# Side-chain swaps in a minibinder against an EthD domain-containing protein

The target is an EthD domain-containing protein from Burkholderiales.

Target sequence: MDISIDRRRLLLASIALGAANGGTPAQAAAPGQSSPIHPDLAVKLIIVGRRRPGTTLAEHRHHIRKVHGELVLQNIAADPANAPRRYVQNAVFDGSFRASVPGTDPFALNRDFVTQIWVPDLQTLGRARQSPFYLQKVKHDEDNFVDQANVVFMPVRERVVAGTPVPGNQRVKLFGFVQRAANAAPEDFRRAWGSTAWTTGGSGPLRHVQNDTLPTPMGPAPLDGIDECWFGDEASAYEFLGRWNAWVNDTLVRPGLAAAGSHFALLAREDVVHAGPQ

Starting binder sequence: DRSFLSDEEIDELAEAYAKATAETGDRGLSAEEFRRELKEVRDGDSRRALRELRRALASMSRESFSAMLEYLIKRGNEELILALFMLQMNDRS

Structure prediction before any mutation:
């Protein structure tokens, strides 16, 4: 057996996997310059939840998109001032969760969805959640598909690390969740969390966004950072997940900046229900 | 990096609650109790205090809660709006 032939086949398989990602890996944003955030999209709410107990995944997938999603679109049409400016559903198909005791940590359980809502500011978020259409139709429908005891809401500010908006539907996404260690200085955590040069090139994501949770004046946030990465296929996402776990362990957990055992990741398919302004 | 509201912010949030609940007469915390529980989040048994605050907010009528929110919005206090939002959304304790 010619060993050089086997090495060549391994190289070609690696190139093919890179090409199968369906695009060029994201490039880092220009140094010292970030794109202005659209004023309608300055605040983001990330909702991480489980399907209502007693429902199948197929029932949940249908309801969240075809029933609940349509109610949100009707809310946008009827009362745009008090509705999401952008609305994205992410259907979780795989992932991890914390090794915590169920009932004490909502992330000790699997997740079925990640929903993202953008609004101009916290005032708009507050008004939207008190608007008549939301309360009578949208919020009321949540009981039909959400495990309300275990849903988590996180106001965040998104920050584009690399890449541009990914065209198409049903893109594979990784959501990586990290919690700062209680005794770590926020500045030290933020510096290490923002050290994202490792994600460029090769089988890296098509786009990389970091979501920084807003400082809560009511105690520690349930999570401190959420990585959001786009891929052309599942294989690329799973390969990147391994690299992401290694990076979190080496850069955040080992130095004592992230809480040990607190990080986890979800793989999902994106459904842009309402794109809103560019 | 601050982790909780100032005394002035606590008083302002409690005043917003007091004005909003004066019209209902419903069960829940008094304005004085609400203010005390806010201080307990910072200074005492945070988990218990958060549970009591969340229960008090959940017992408000829609109209009273909206009035509380609009009072805070009119004053332009984003920290208090975020505090109210976090109390409302993540009521799990």
């Amino acid at each position: 057996m010619d060993i050089s032939i086997d090495r060549r086949r391994l190289l070609l398989a690696s190139i093919a996997l890179g090409a199968a990602n369906g695009g060029t890996p994201a490039q880092a944003a220009a140094p010292g310059q970030s794109s202005p955030i659209h004023p309608d999209l300055a605040v983001k709410l990330i909702i991480v939840g489980r399907r209502r107990p007693g429902t199948t995944l197929a029932e949940h997938r249908h309801h969240i998109r075809k029933v609940h999603g349509e109610l949100v679109l009707q809310n946008i049409a009827a009362d745009p001032a008090n509705a999401p400016r952008r609305y994205v559903q992410n259907a979780v198909f795989d992932g991890s969760f914390r090794a915590s005791v169920p009932g004490t940590d909502p992330f000790a359980l699997n997740r079925d969805f990640v929903t993202q809502i953008w609004v101009p500011d916290l005032q708009t978020l507050g008004r939207a959640r008190q608007s008549p259409f939301y309360l009578q139709k949208v919020k009321h429908d949540e009981d039909n598909f959400v495990d309300q005891a275990n849903v988590v809401f996180m106001p965040v500010r998104e920050r584009v690390v690399a890449g541009t908006p990914v065209p198409g539907n049903q893109r594979v996404k990784l959501f990586g969740f990290v919690q700062r260690a209680a005794n770590a200085a926020p500045e030290d955590f933020r510096r290490a969390w923002g050290s994202t040069a490792w994600t460029t090139g090769g089988s890296g994501p098509l786009r990389h966004v970091q979501n920084d949770t807003l400082p809560t004046p009511m105690g520690p946030a349930p999570l401190d950072g959420i990585d959001e990465c786009w891929f052309g296929d599942e294989a690329s996402a799973y390969e990147f997940l391994g690299r992401w776990n290694a990076w979190v362990n080496d850069t955040l957990v080992r130095p004592g900046l992230a809480a040990a055992g607190s990080h986890f990741a979800l793989l999902a398919r994106e459904d842009v229900v309402h794109a809103g302004p560019q | 990096d601050r982790s909780f509201l100032s005394d002035e912010e606590i008083d302002e949030l409690a005043e917003a609650y007091a004005k909003a609940t004066a019209e209902t007469g419903d069960r829940g915390l008094s304005a004085e109790e609400f203010r005390r529980e806010l201080k307990e989040v910072r200074d005492g048994d945070s988990r218990r205090a958060l549970r009591e605050l969340r229960r008090a907010l959940a017992s408000m009528s829609r109209e009273s809660f909206s009035a509380m929110l609009e009072y805070l919005i009119k004053r332009g206090n984003e920290e208090l709006i975020l505090a109210l939002f976090m109390l409302q959304m993540n009521d799990r304790s």

All structures here are computer models, and every effect on binding is predicted from them rather than measured.

## 1. R55->E and R62->F

Our model estimates that R55->E with R62->F boosts binding. In binder helix 4, R62 hydrogen-bonds to the backbone of target Q130 and touches L135. The binder shifts in the mutant, and F62 lies against target N82, R127, Q130, S131 and P132. A flat ring plausibly suits the proline and the carbon stems of these polar side chains. Binder position 55 has no stable contact either way, so F62 is the likelier cause. This mutant becomes the working design.

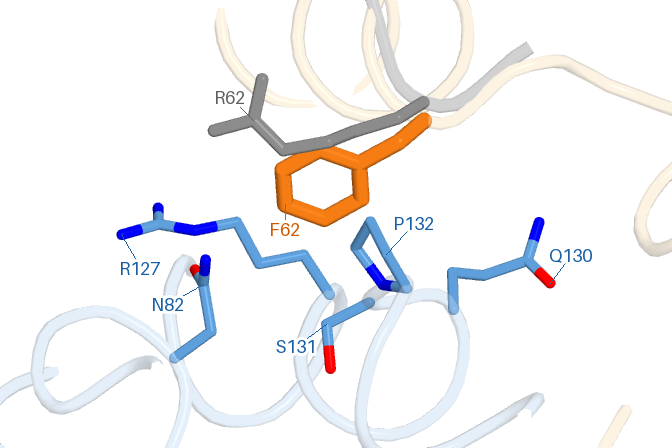
R62->F, with the old binder laid onto the new pose, the old side chain gray, the new one orange, and target N82, R127, Q130, S131 and P132 blue. The close-ups each come from a single predicted structure, whose polar contacts are dashed; the text counts only contacts that most of the models share.

## 2. S3->T, F4->G and E70->D

According to the prediction, S3->T, F4->G and E70->D make the binder better at holding the target. The ring of binder F4 rests on target M218 and G219, which T3 and G4 only graze, and D70 loses a faint contact with target Q123. Glycine may let the binder's N-terminal loop settle differently: L5 gains a backbone hydrogen bond to target P217, and D1 a salt bridge to target R180. All three swaps are kept.

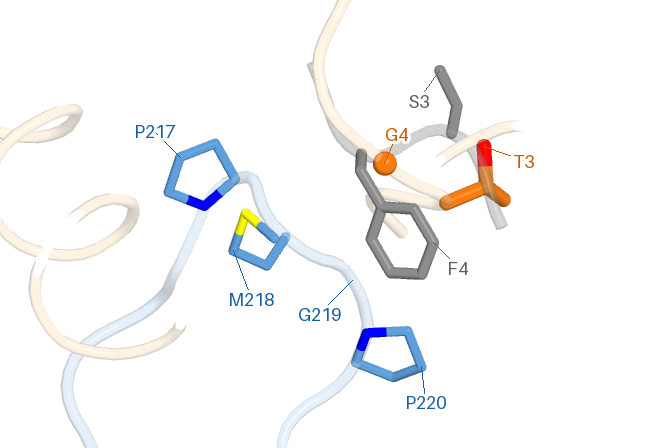
F4->G and S3->T beside target P217, M218, G219 and P220.

## 3. L57->V, L80->I and M89->L

The L57->V, L80->I, M89->L mutant is predicted to bind about as well as the working design. Binder position 57 hydrogen-bonds to target Q130 through its backbone, which valine preserves. In helix 5, I80 gives up a marginal contact with target P217, while L89 keeps target F153 but loses R129. These conservative swaps are not carried forward.

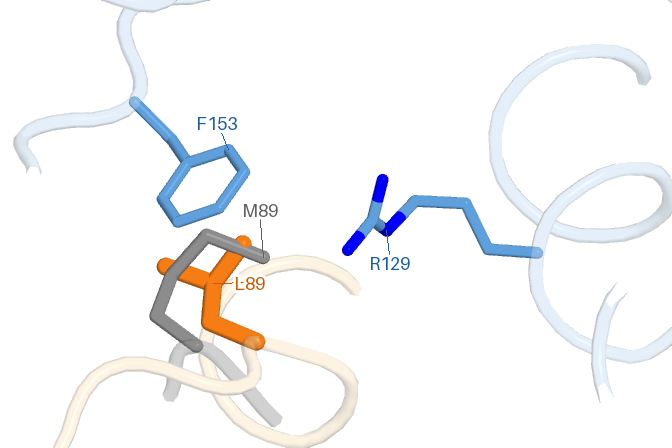
M89->L beside target R129 and F153.

## 4. E9->Q, F85->I and M86->W

For E9->Q, F85->I and M86->W, the expected result is better binding. In binder helix 5, M86 only skims target T216 and M218, whereas the broad ring of W86 lies against them. I85 keeps target L125 and adds L122, but lacks the reach of F85 to target L45, R129 and P155. Binder position 9 stays peripheral. Better hydrophobic fit along helix 5 is a reasonable inference, though no swap is isolated. This mutant becomes the working design.

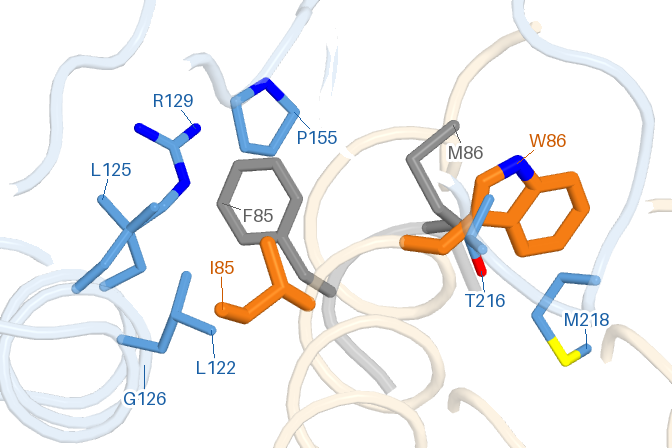
F85->I and M86->W among target L122, L125, R129, P155, T216 and M218.

## 5. A58->I, A83->G and L87->F

The binder receives A58->I, A83->G and L87->F, and the computed outcome is a decline in binding. Binder A83 sits against target P217 and M218, but G83 retains only a trace of the P217 contact. F87 still meets target M218, and I58 still grazes target Q130. Glycine may leave a gap and loosen helix 5, although the bulkier swaps could also contribute. The working design is unchanged.

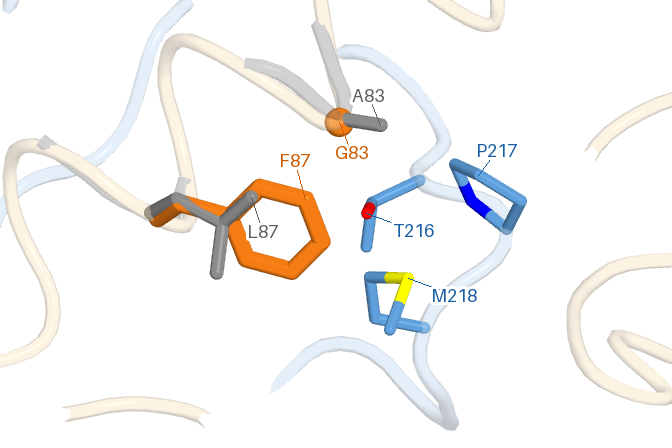
A83->G and L87->F beside target T216, P217 and M218.

## 6. F65->N and I73->E

Our model estimates that F65->N with I73->E greatly diminishes binding. In binder helix 4, F65 covers target G126 and Q130, and I73 touches target Q123. The mutant cannot be placed reliably, so its contacts are unknown. Glycine leaves an open patch on the target helix, which a small polar asparagine probably covers poorly. Neither swap is kept.

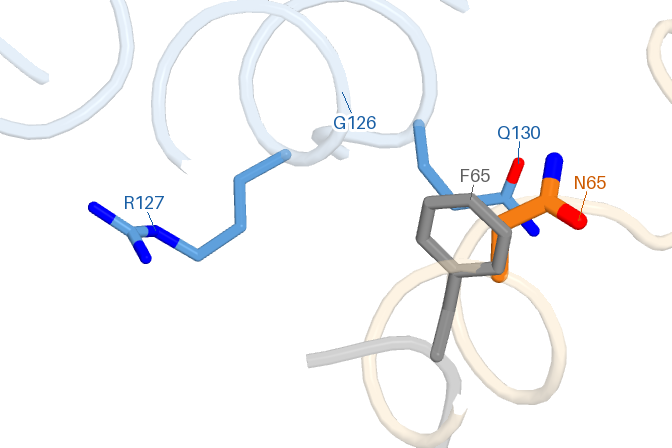
F65->N, laid onto the earlier design's pose, beside target G126, R127 and Q130.

## 7. D1->V and F65->L

According to the prediction, D1->V and F65->L leave the binder about as good at holding the target. Binder position 1 has no lasting contact before or after. L65 keeps target Q130 but no longer covers G126, suggesting that a sizeable hydrophobic side chain matters more here than the ring or the glycine contact itself. The working design stays.

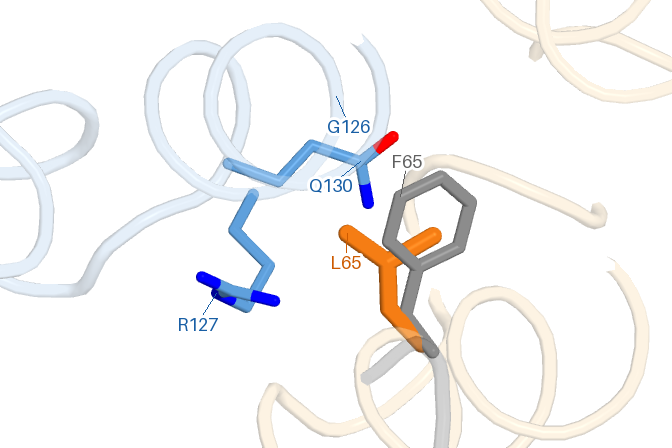
F65->L beside target G126, R127 and Q130.

## 8. F65->E and A83->I

The F65->E, A83->I mutant is predicted to bind far worse than the working design. No dependable bound structure emerges. Glutamate would put a charge where binder F65 meets target G126 and Q130, and isoleucine might crowd the space A83 occupies against target P217 and M218. The result resembles mutant 6, but either swap could be responsible. Both are dropped.

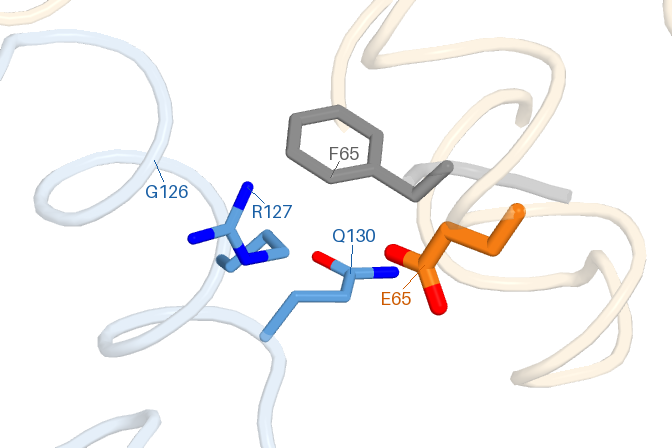
F65->E, laid onto the earlier design's pose, beside target G126, R127 and Q130.

## 9. R2->E, F62->E and R92->K

For R2->E, F62->E and R92->K, the expected result is much worse binding. The binder shifts, and E62 trades the ring's broad packing for a hydrogen bond to target N82, close to the like charge of target D79. Binder E2 loses the salt bridge to target D224, and K92 those to target E142 and D143. Lost packing and poorer charge matching probably add up, and the mutant is set aside.

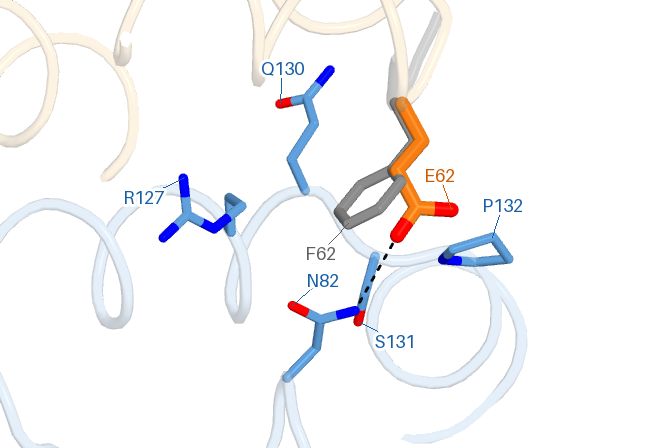
F62->E beside target N82, R127, Q130, S131 and P132.

## 10. L5->V, F62->Q and S66->E

The binder receives L5->V, F62->Q and S66->E, and modelled binding declines. Binder Q62 only brushes target N82, R127, S131 and P132, which F62 covers closely. V5 retains target P217 and M218, and E66 touches target R127 without forming a salt bridge. The clearest loss is at position 62, suggesting that even an uncharged polar residue replaces the ring poorly. No swap is kept.

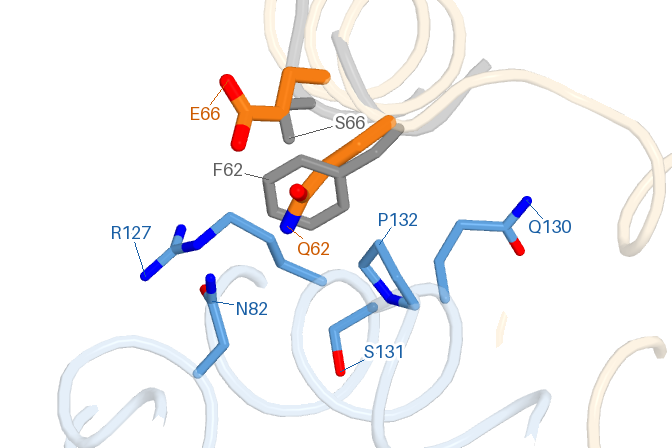
F62->Q and S66->E beside target N82, R127, Q130, S131 and P132.

## 11. I73->T and I81->V

Our model estimates that I73->T with I81->V leaves binding essentially unchanged. Binder T73 in helix 4 still reaches target Q123, and V81 in helix 5 still reaches target L122. Smaller branched side chains apparently suffice for these contacts. The working design keeps its isoleucines.

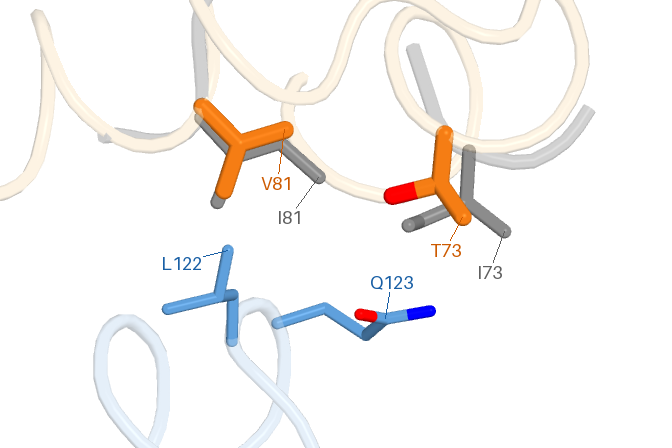
I81->V and I73->T beside target L122 and Q123.

## 12. R2->Y, E78->L and R92->F

According to the prediction, R2->Y, E78->L and R92->F make the binder worse at holding the target. Each swap removes salt bridging: binder R2 with target D224, E78 with target R157, and R92 with target E142 and D143. In a shifted pose, Y2 lies along target P217 to P220, L78 moves from target L122 to L12, and F92 finds no stable partner. The new packing seemingly fails to repay the losses, and the mutant is dropped.

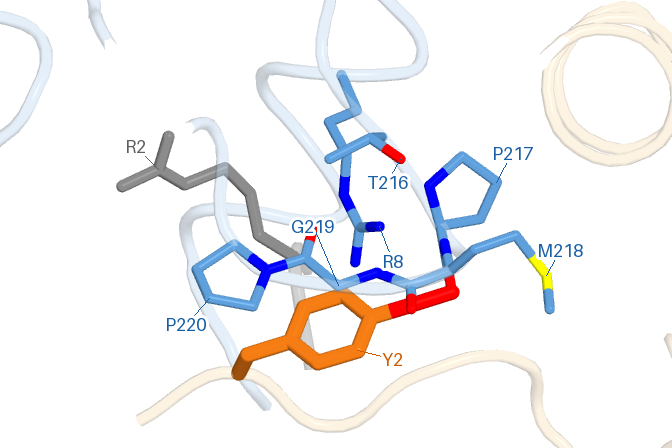
R2->Y, with the old binder laid onto the new pose, beside target R8 and T216 to P220.

## 13. Q9->M, F62->G and L82->M

The Q9->M, F62->G, L82->M mutant is predicted to bind worse than the working design. Binder M82 keeps target L122, P155 and L214 and adds T216, while M9 closes on target P217. G62, however, retains only a light touch on target Q130. Since the methionines gain contacts, the missing ring is the likeliest cause. The working design stays.

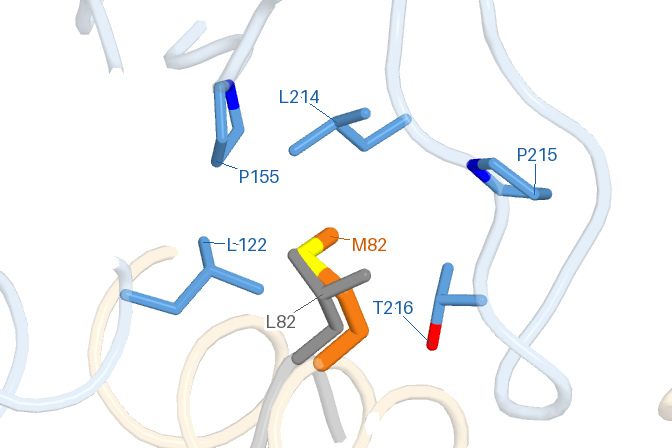
L82->M among target L122, P155, L214, P215 and T216.

## 14. A31->P, I73->A and R92->H

For A31->P, I73->A and R92->H, the expected result is little change in binding. Position 31, in binder helix 2, does not engage the target, and A73 still touches target Q123. H92 loses the salt bridges to target E142 and D143. These may be worth little near a chain end, or may be offset by a new one between binder D70 and target R127. The swaps are not adopted.

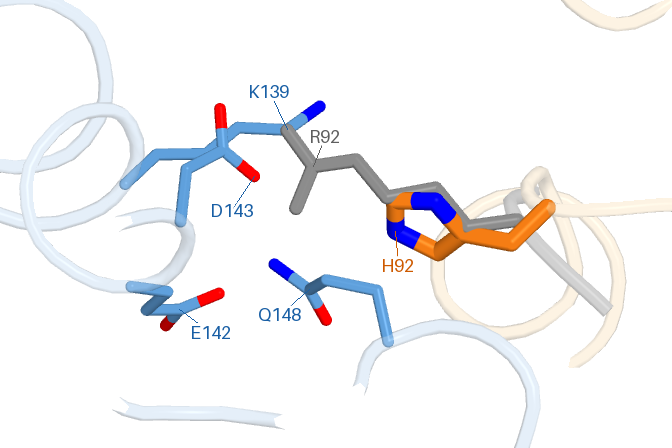
R92->H beside target K139, E142, D143 and Q148.

## 15. I73->A, K74->E and R92->H

The binder receives I73->A, K74->E and R92->H, and computed binding stays about the same. The charge reversal at position 74 of helix 4 involves no stable target contact. As before, A73 keeps target Q123, H92 gives up the arginine's salt bridges, and binder D70 pairs with target R127. The working design is unchanged.

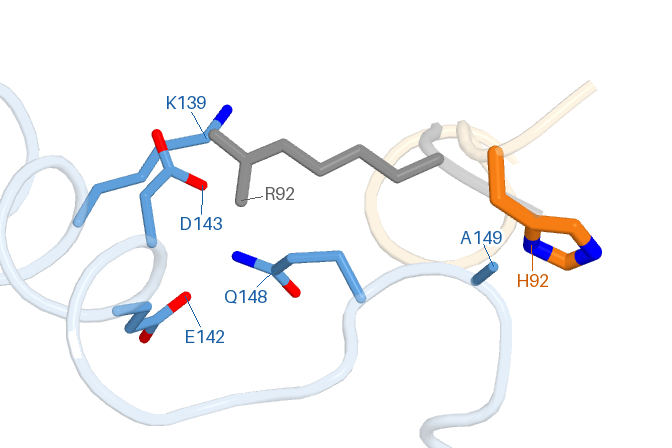
R92->H beside target K139, E142, D143, Q148 and A149.

## 16. L5->A and Q88->E

Our model estimates that L5->A with Q88->E diminishes binding. Binder A5 keeps target P217 and gains a backbone hydrogen bond to it, but no longer reaches target M218. In helix 5, E88 exchanges a hydrogen bond to the backbone of target G126 for a salt bridge with target R129. Glutamate lacks the amide needed to donate that bond, and either loss could outweigh the gains. Neither swap is kept.

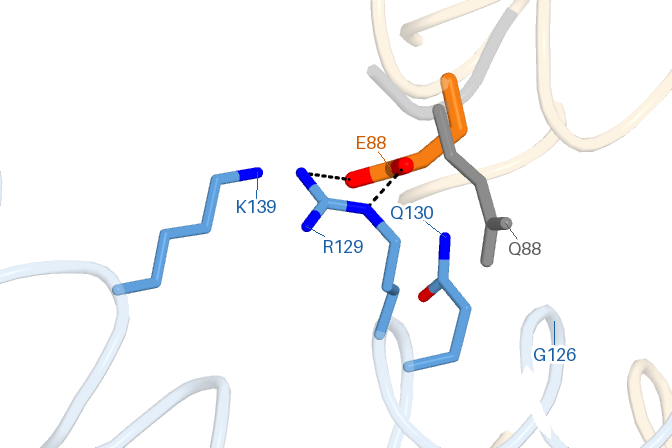
Q88->E beside target G126, R129, Q130 and K139.

## The final design and what the predictions favor

The best design is mutant 4, which carries S3->T, F4->G, E9->Q, R55->E, R62->F, E70->D, F85->I and M86->W. It is predicted to bind far better than the starting binder.

Final binder sequence: DRTGLSDEQIDELAEAYAKATAETGDRGLSAEEFRRELKEVRDGDSRRALRELREALASMSFESFSAMLDYLIKRGNEELILALIWLQMNDRS

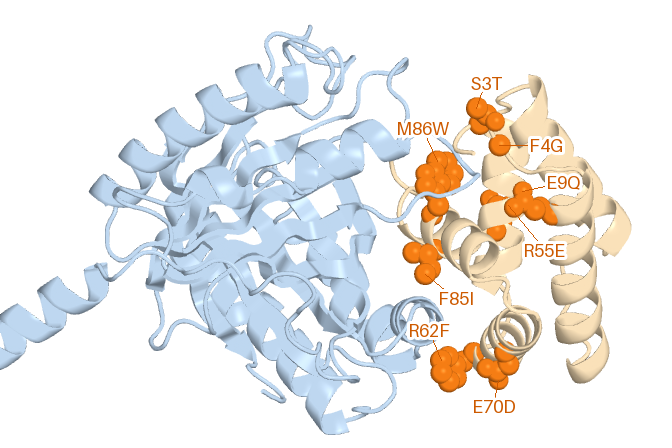
The final complex, with the target pale blue, the binder pale orange, and side chains that differ from the start as orange spheres.

The predictions favor hydrophobic cover of the target from L122 to P132. On binder helix 4, this means phenylalanine at 62 and phenylalanine or leucine at 65. On helix 5, L82, I85 and M89 meet the nonpolar patch of target L45, L122, L125, F153 and P155. The target loop from T216 to M218 appears best served by a small A83 beside a large W86, with L87 and the binder's G4 and L5 also against it.

Among polar contacts, the predictions favor keeping binder R2 near target D224, E78 near target R157 and Q88 at the backbone of target G126. Binder positions 73, 81 and 92 tolerate some smaller residues. Designs fare worse in the models with polar or charged residues at 62 or 65, glycine at 62, glycine or isoleucine at 83, or a shorter side chain at 5. Every mutant combines swaps, so each of these preferences is an inference, best supported at 62 and 65.